# Designing a minibinder against a MaoC family dehydratase

A histidine sits on a strand in the middle of this binding site, followed by a stretch of backbone that can pair with another strand. The target is a MaoC family dehydratase N-terminal domain-containing protein from Chloroflexota, and the binder has 64 residues.

Target sequence: MSKGAQDLILQQPGNELAVLELTVTPELNQQFLYAMEDFHPRYLETSGNEQPIVHPSLLLLMSIPSKSPSFHLPPGWAIIHAGDETEFIQPARVGTKLLISWKVAKVWEKRGKPYSEVDTRIVDENGVDILRRKVIITYTVYRDAQQEEGGH

Starting binder: GIKLILDLDDFLEEKEDYNILGTDPIPFRYLPDGTATATQTVLYEDKDGNKYVETFPVKVEYID

In silico complex, binder last:
Amino acid sequence: MSKGAQDLILQQPGNELAVLELTVTPELNQQFLYAMEDFHPRYLETSGNEQPIVHPSLLLLMSIPSKSPSFHLPPGWAIIHAGDETEFIQPARVGTKLLISWKVAKVWEKRGKPYSEVDTRIVDENGVDILRRKVIITYTVYRDAQQEEGGH
Amino acid sequence: GIKLILDLDDFLEEKEDYNILGTDPIPFRYLPDGTATATQTVLYEDKDGNKYVETFPVKVEYID
């Protein structure tokens, strides 16, 4: 285990990160569709009284642990997405408030590096389960943050 | 429903001596036939600073 790993927010079993409240606007969803070049009608059209579906990749992006309001790492550190099990349960609708939560479920070490599993949920404001996720993370530390360069 | 499964453990073991620069978010897409695809992209570099990009399929399981 490298020094400093025990101070990492995602290396404390049972730790719950701050919940992210997110309402996906029609504009945000449409901007994301252009970025993805994915214009499937389900993301653009209303059906009866229902708003369009939020693109699933937007949910994946916004539910990584680094999106939590309380997430932090030392300078020069970043998380690496080492594994994932994601279940899409119900579609999320544009305009409905979503609550995204993260809990550190397990920590371990592999090849001298710290790992954790972060259990992740998205529920809507009506209590409907949208997504459940197990995100496996490890870390990278960039060279300039390691102070490897000395004098000349 | 749909379930996505990603496991980069073998890749990370193989590239232990490389510097992993980052992983991109998983792009997900429904295809016209109703199936789906998803991928994971990893950026990494060797000791000489040469940069590489490798893309992995993410397993998609269909559940009722």
């Amino acid at each position: 285990m490298s020094k400093g790993a025990q101070d990492l927010i995602l290396q404390q079993p049972g730790n719950e990160l701050a919940v992210l409240e997110l309402t996906v606007t029609p504009e945000l969803n449409q901007q994301f569709l252009y970025a993805m070049e994915d214009f499937h009608p389900r993301y653009l059209e209303t059906s009866g009284n229902e708003q369009p579906i939020v693109h699933p990749s937007l949910l994946l992006l916004m539910s990584i642990p680094s999106k939590s309001p309380s997430f932090h790492l030392p300078p020069g550190w970043a998380i690496i997405h080492a594994g994932d099990e994601t279940e899409f349960i119900q579609p999320a609708r544009v305009g409905t408030k979503l609550l995204i939560s993260w809990k550190v479920a397990k920590v371990w070490e592999k090849r001298g590096k710290p790992y954790s599993e972060v259990d992740t949920r998205i529920v809507d404001e009506n209590g409907v389960d949208i997504l459940r996720r197990k995100v496996i993370i490890t870390y990278t530390v960039y060279r300039d943050a390691q102070q490897e360069e000395g004098g000349h | 429903g749909i379930k996505l499964i990603l496991d980069l453990d073998d890749f990370l073991e193989e590239k232990e001596d490389y510097n992993i620069l980052g992983t991109d978010p998983i792009p997900f897409r429904y295809l016209p036939d109703g199936t789906a695809t998803a991928t994971q992209t990893v950026l990494y570099e060797d000791k000489d600073g040469n940069k590489y990009v490798e893309t992995f399929p993410v397993k998609v399981e269909y559940i009722d």

The histidine is target H81. The binder's first strand pairs with target A82 through F88, and its helix faces target K110 and R111. Its second strand meets target I80, T140 and Y142, while its third reaches target M36 and P56.

All structures and outcomes here come from computed predictions of the interface, with no affinity measured. Each trial mutates the template, the best design so far, and is compared with it. Mutations carry forward only when the template is replaced.

## Trial 1: L4Q/E13W/I63K

L4Q/E13W/I63K is a much poorer predicted binder. In the first strand, Q4 keeps the backbone pairing with target T86 but puts a polar amide against target F88, probably a poor exchange for leucine. W13 still lies against target R111, while K63 loses the isoleucine's contact with target E87.

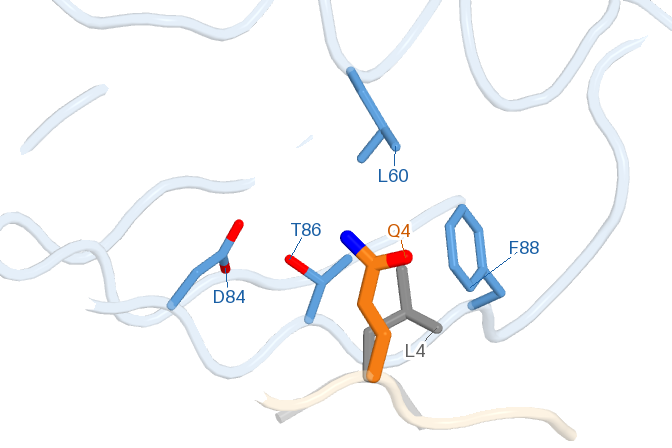
L4Q, with the old side chain gray, the new one orange, and target L60, D84, T86 and F88 blue. These views use one predicted model apiece and draw its polar contacts as dashes; some don't hold up in repeat predictions, and the text doesn't count them.

## Trial 2: E13K/N19Q

E13K/N19Q gives a better predicted binder and becomes the template. In the second strand, N19 only grazes target T140 and V141, whereas Q19 hydrogen-bonds to T140 and the V141 backbone. The extra methylene plausibly brings the amide within reach. K13 stays against target R111 despite the charge reversal.

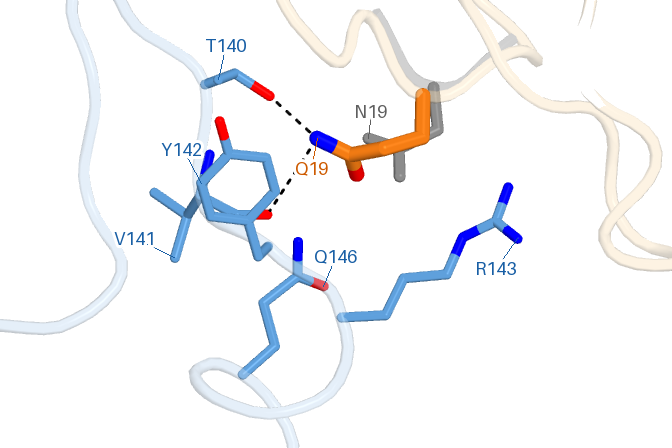
N19Q beside target T140, V141, Y142, R143 and Q146.

## Trial 3: L12K/K13N

With L12K/K13N, the design is a far poorer predicted binder. In the helix, L12 rests on target A82. K12 instead hydrogen-bonds to target Y115 and sits near target R111, where like charges may repel. The shorter N13 hardly reaches that arginine.

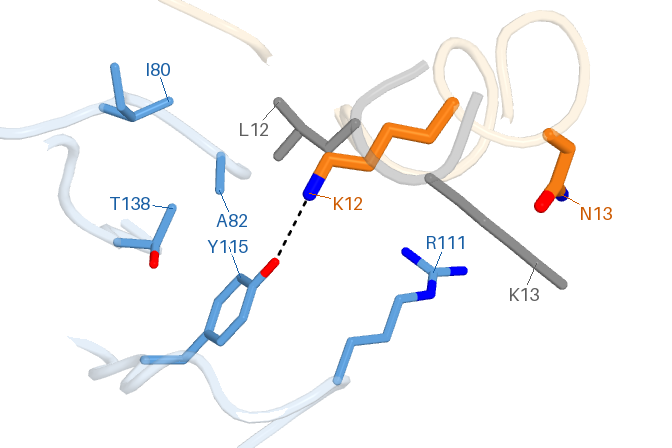
L12K/K13N with target I80, A82, R111 and Y115.

## Trial 4: L4M/Q40I

A better predicted binder results from L4M/Q40I, and both mutations carry forward. M4 keeps the strand pairing while its side chain shifts from target F88 to L60 and T86. In the fourth strand, I40 settles against target H81, which glutamine scarcely reaches, and binder L6 now meets that ring too. Nonpolar contact at either site could explain the gain.

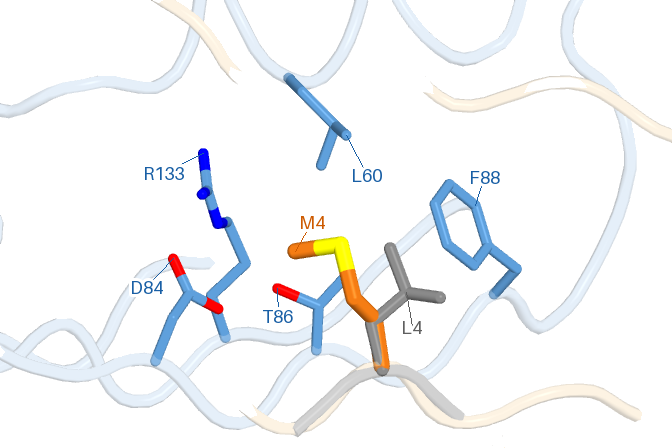
L4M among target L60, D84, T86, F88 and R133.

## Trial 5: L8I/E45Y

L8I/E45Y makes a poorer predicted binder. I8 preserves the loop's contacts with target A82, but Y45 gives up the fourth strand's salt bridge to target R143. Binder L12 also leaves target A82, and binder K13 and E16 leave target R111. The lost charge pair or a shifted helix may be responsible.

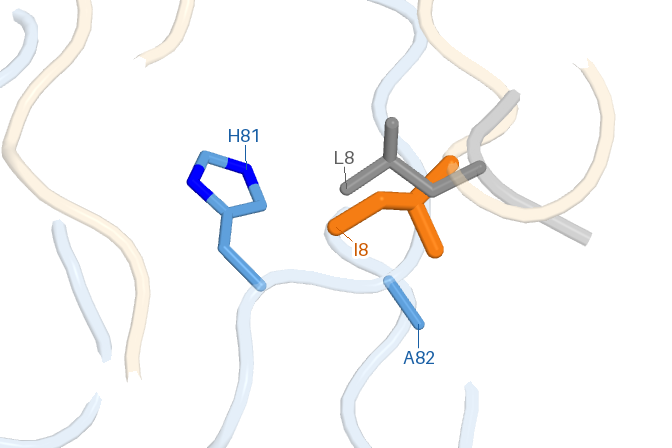
L8I next to target H81 and A82.

## Trial 6: L6M/L21N/K47F

L6M/L21N/K47F is a comparable predicted binder, so the template stays. M6 covers the same stretch as leucine and adds target A82. N21 loses side-chain contact with target Y142 but retains its backbone hydrogen bond there. F47, like lysine, only skims target R143. These changes may be minor or may cancel.

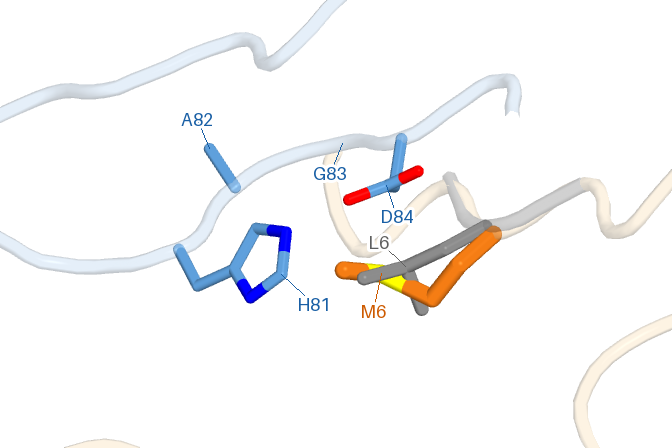
L6M along target H81 through D84.

## Trial 7: I20Y/P25M

I20Y/P25M yields a poorer predicted binder. Y20 still meets target I80, but the second strand loses hydrogen bonds from positions 19, 20 and 21 to target V141, T140 and Y142, respectively. The bulky ring may displace it. Meanwhile, loop residue 25 moves from target L61 to F32, M36 and S57.

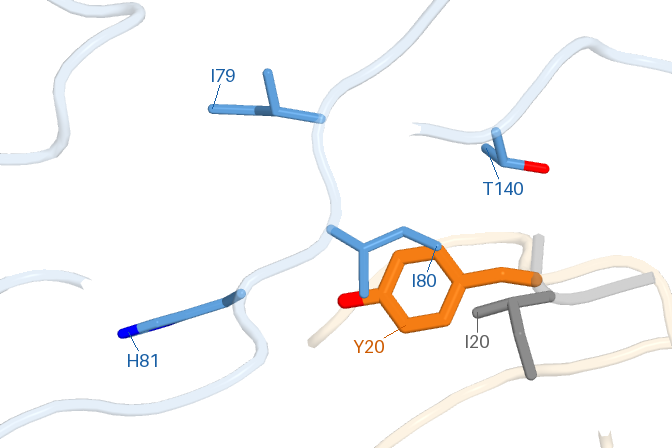
I20Y near target I79, I80, H81 and T140.

## Trial 8: L21M/R29Q

As a predicted binder, L21M/R29Q is about equal to the template, which is retained. M21 reproduces leucine's contacts with target Y142. Q29 stays against target M36 and adds D38, but drops the hydrogen bonds to the backbone of target M36 and E37, suggesting that they are dispensable.

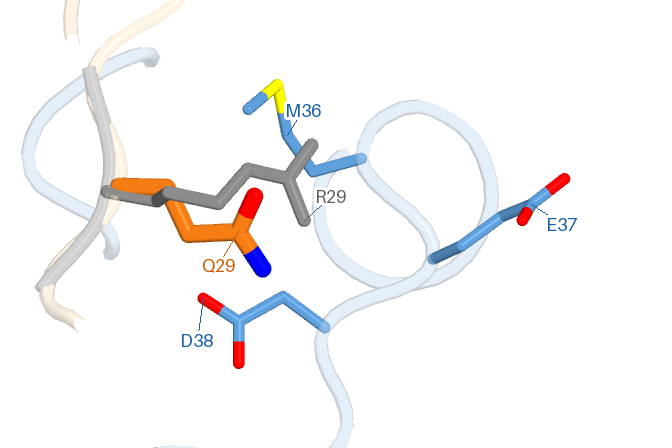
R29Q beside target M36, E37 and D38.

## Trial 9: I5T/F28Y

I5T/F28Y produces a much poorer predicted binder. In the third strand, F28 nestles among target P56, L60 and F88, and of these Y28 keeps only P56. Its hydroxyl probably fits badly in this nonpolar pocket. Position 5 remains peripheral, although its mutation may contribute.

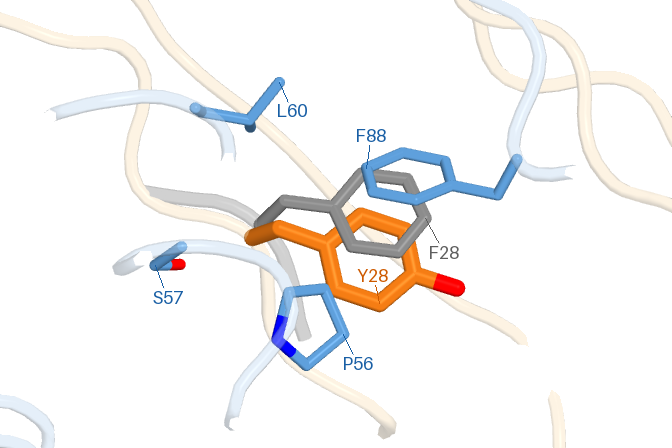
F28Y with target P56, S57, L60 and F88.

## Trial 10: D7K/R29P

The D7K/R29P design is a far poorer predicted binder. It cannot be placed reliably on the target, so its contacts are unknown. In the template, D7 brushes target A82 and R29 engages target M36 and E37. Proline lacks a backbone NH and may distort the third strand, but the charge reversal could also matter.

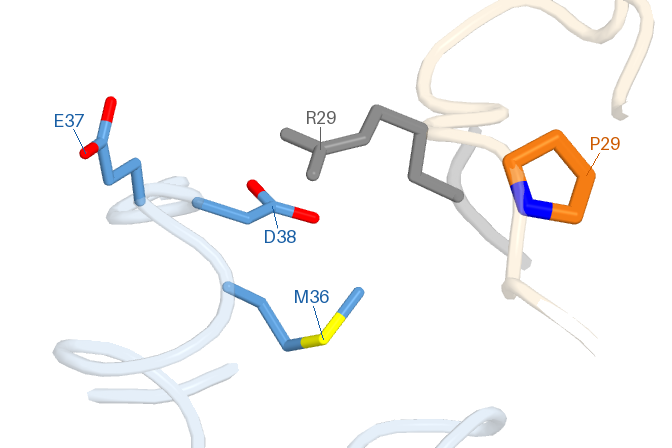
R29P shown with target M36, E37 and D38.

## Trial 11: I5G/L8M/E45R

A poorer predicted binder comes from I5G/L8M/E45R. M8 holds target A82 as leucine does. R45 removes the salt bridge to target R143, whose charge it now shares. Position 5 has little target contact, but flexible glycine may loosen the first strand.

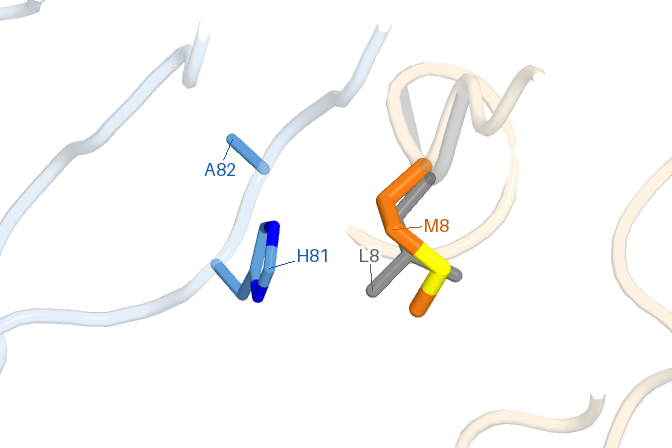
L8M beside target H81 and A82.

## Trial 12: G1A/L8F

G1A/L8F is a poorer predicted binder. A1 stays at the fringe near target F88, and F8 keeps leucine's backbone and side-chain contacts with target A82. Binder I26 loses touch with target L60, but the contacts offer no clear explanation.

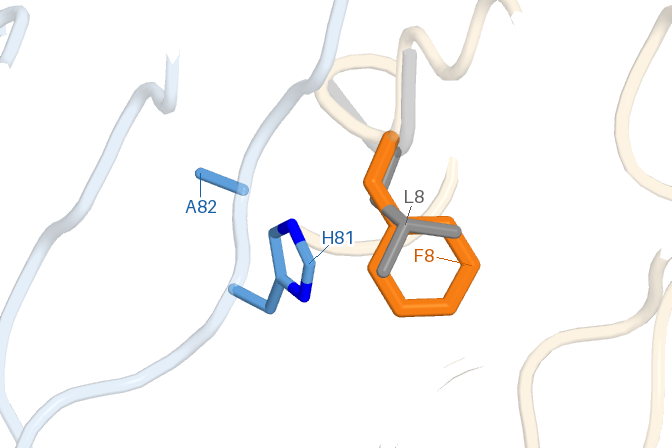
L8F against target H81 and A82.

## Trial 13: G22P/K47Q

Introducing G22P/K47Q gives a poorer predicted binder. P22 gains contact with target Y142, but its neighbours L21 and T23 lose their hydrogen bonds to target Y142 and H81, respectively. Proline's rigid backbone may pull the second strand out of position. Residue 47 remains marginal.

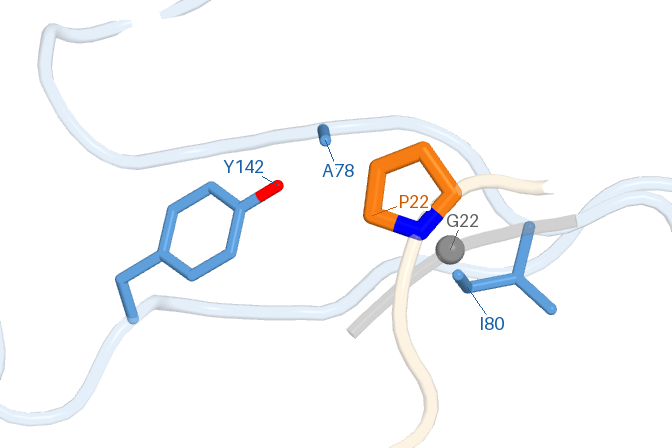
G22P among target A78, I80 and Y142.

## Trial 14: L21E/F28A

L21E/F28A leaves the design a poorer predicted binder. A28 retains the backbone hydrogen bond to target S57 but no longer reaches target P56, L60 or F88. E21 loses both hydrogen bonding and close contact with target Y142. Either loss of nonpolar surface could be costly.

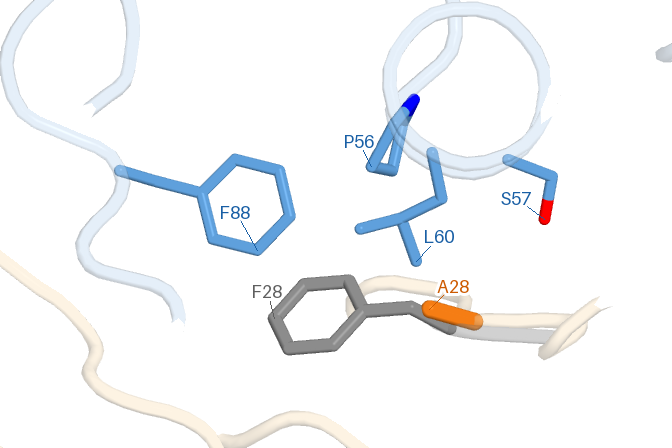
F28A facing target P56, S57, L60 and F88.

## Trial 15: L6K/Q19E/T23L

L6K/Q19E/T23L makes a much poorer predicted binder. K6 gains hydrogen bonding to target H81, which may not repay the cost of partly burying a charge. E19 trades hydrogen bonds with target T140, V141 and Q146 for contact with Y142. L23 lies against target I80 and H81 but lacks threonine's hydroxyl for bonding to the H81 backbone.

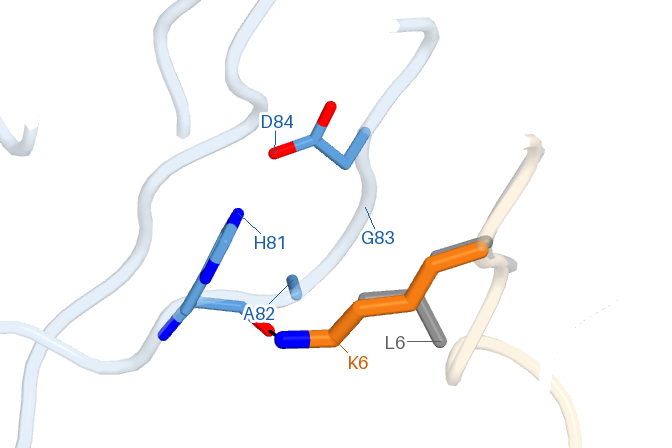
L6K alongside target H81 through D84.

## Trial 16: L6N/I63K

With L6N/I63K comes a far poorer predicted binder. N6 hydrogen-bonds to target H81 and D84 in place of leucine's nonpolar contact, and K63 again loses target E87. The second strand's attachment also frays. Position 6 seems to prefer a hydrophobic side chain, though I63K could share the blame.

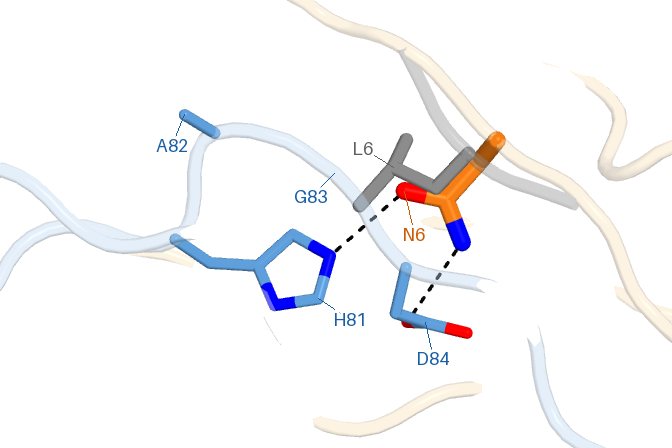
L6N near target H81, A82, G83 and D84.

## Trial 17: M4L/G22M/P27V

M4L/G22M/P27V is a better predicted binder and takes over as the template. The restored L4 exchanges target L60 for F88. M22 hardly contacts target I80, and V27 meets target M36 as proline does. Nearby, binder Y30 leaves target P56 to rest on H40 and hydrogen-bond to R42. Valine may suit the third strand better, but no single mutation can be credited.

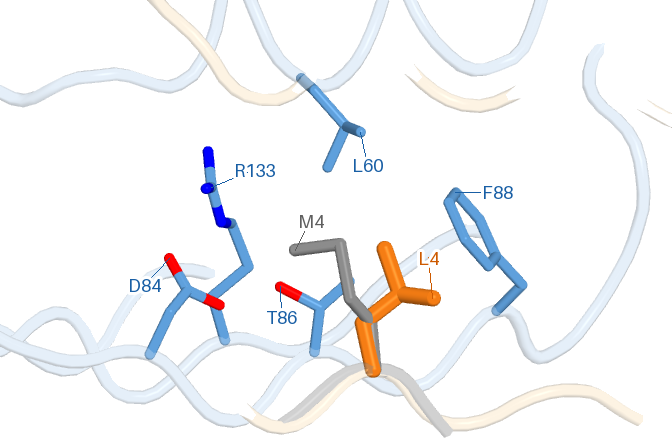
M4L among target L60, D84, T86, F88 and R133.

## Trial 18: I20W/R29I

I20W/R29I gives a poorer predicted binder. W20 abandons target I80 and T140 for Y142, while binder Q19 and L21 lose their hydrogen bonds to target T140 and Y142. As with tyrosine, a large ring appears to dislodge the strand. I29 keeps contact with target M36 without the hydrogen bond.

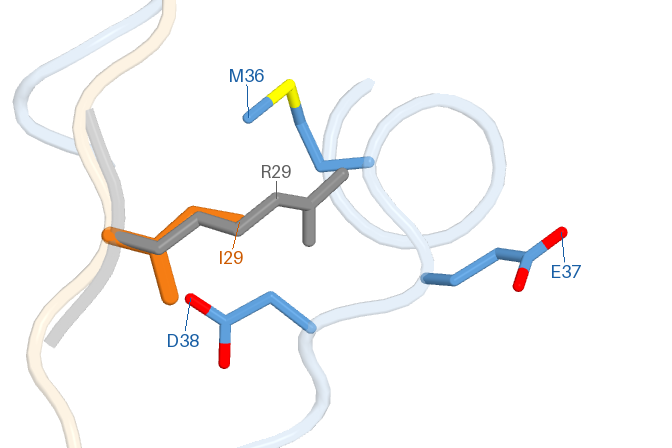
R29I next to target M36, E37 and D38.

## The final design

The best design comes from trial 17. It is a far better predicted binder than the start, with a confidently modelled interface. It carries E13K/N19Q/G22M/P27V/Q40I, with position 4 back at leucine.

Final binder: GIKLILDLDDFLKEKEDYQILMTDPIVFRYLPDGTATATITVLYEDKDGNKYVETFPVKVEYID

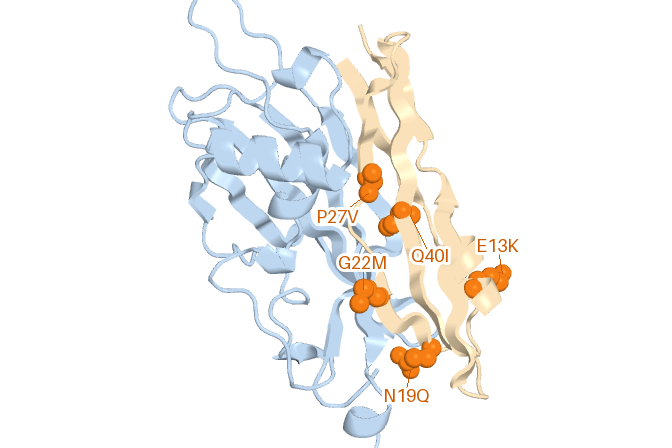
The final complex, with the target pale blue, the binder pale orange, and side chains that differ from the start as orange spheres.

## What this target wants

Every trial combines mutations, so preferences at single positions are inferences. The predictions favor a binder strand paired with target A82 through F88, carrying leucine or methionine at positions 4 and 6 and followed by L8. They also favor nonpolar cover from binder L12 on target A82, I40 on target H81, and F28 between target P56 and F88.

In the binder's second strand, the favored pattern is a moderately sized I20 against target I80, with Q19 and T23 offering hydrogen bonds to target T140 and H81. At the rim, acidic binder residues D9 and E45 complement target K110, R111 and R143, and binder Y30 bonds to target R42.

The predictions disfavor polar or charged side chains at binder positions 4, 6 and 12, large aromatics at 20, and proline at 22 or 29. Tyrosine or alanine at 28, loss of the acid at 45 and lysine at 63 likewise appear only in poorer predicted binders.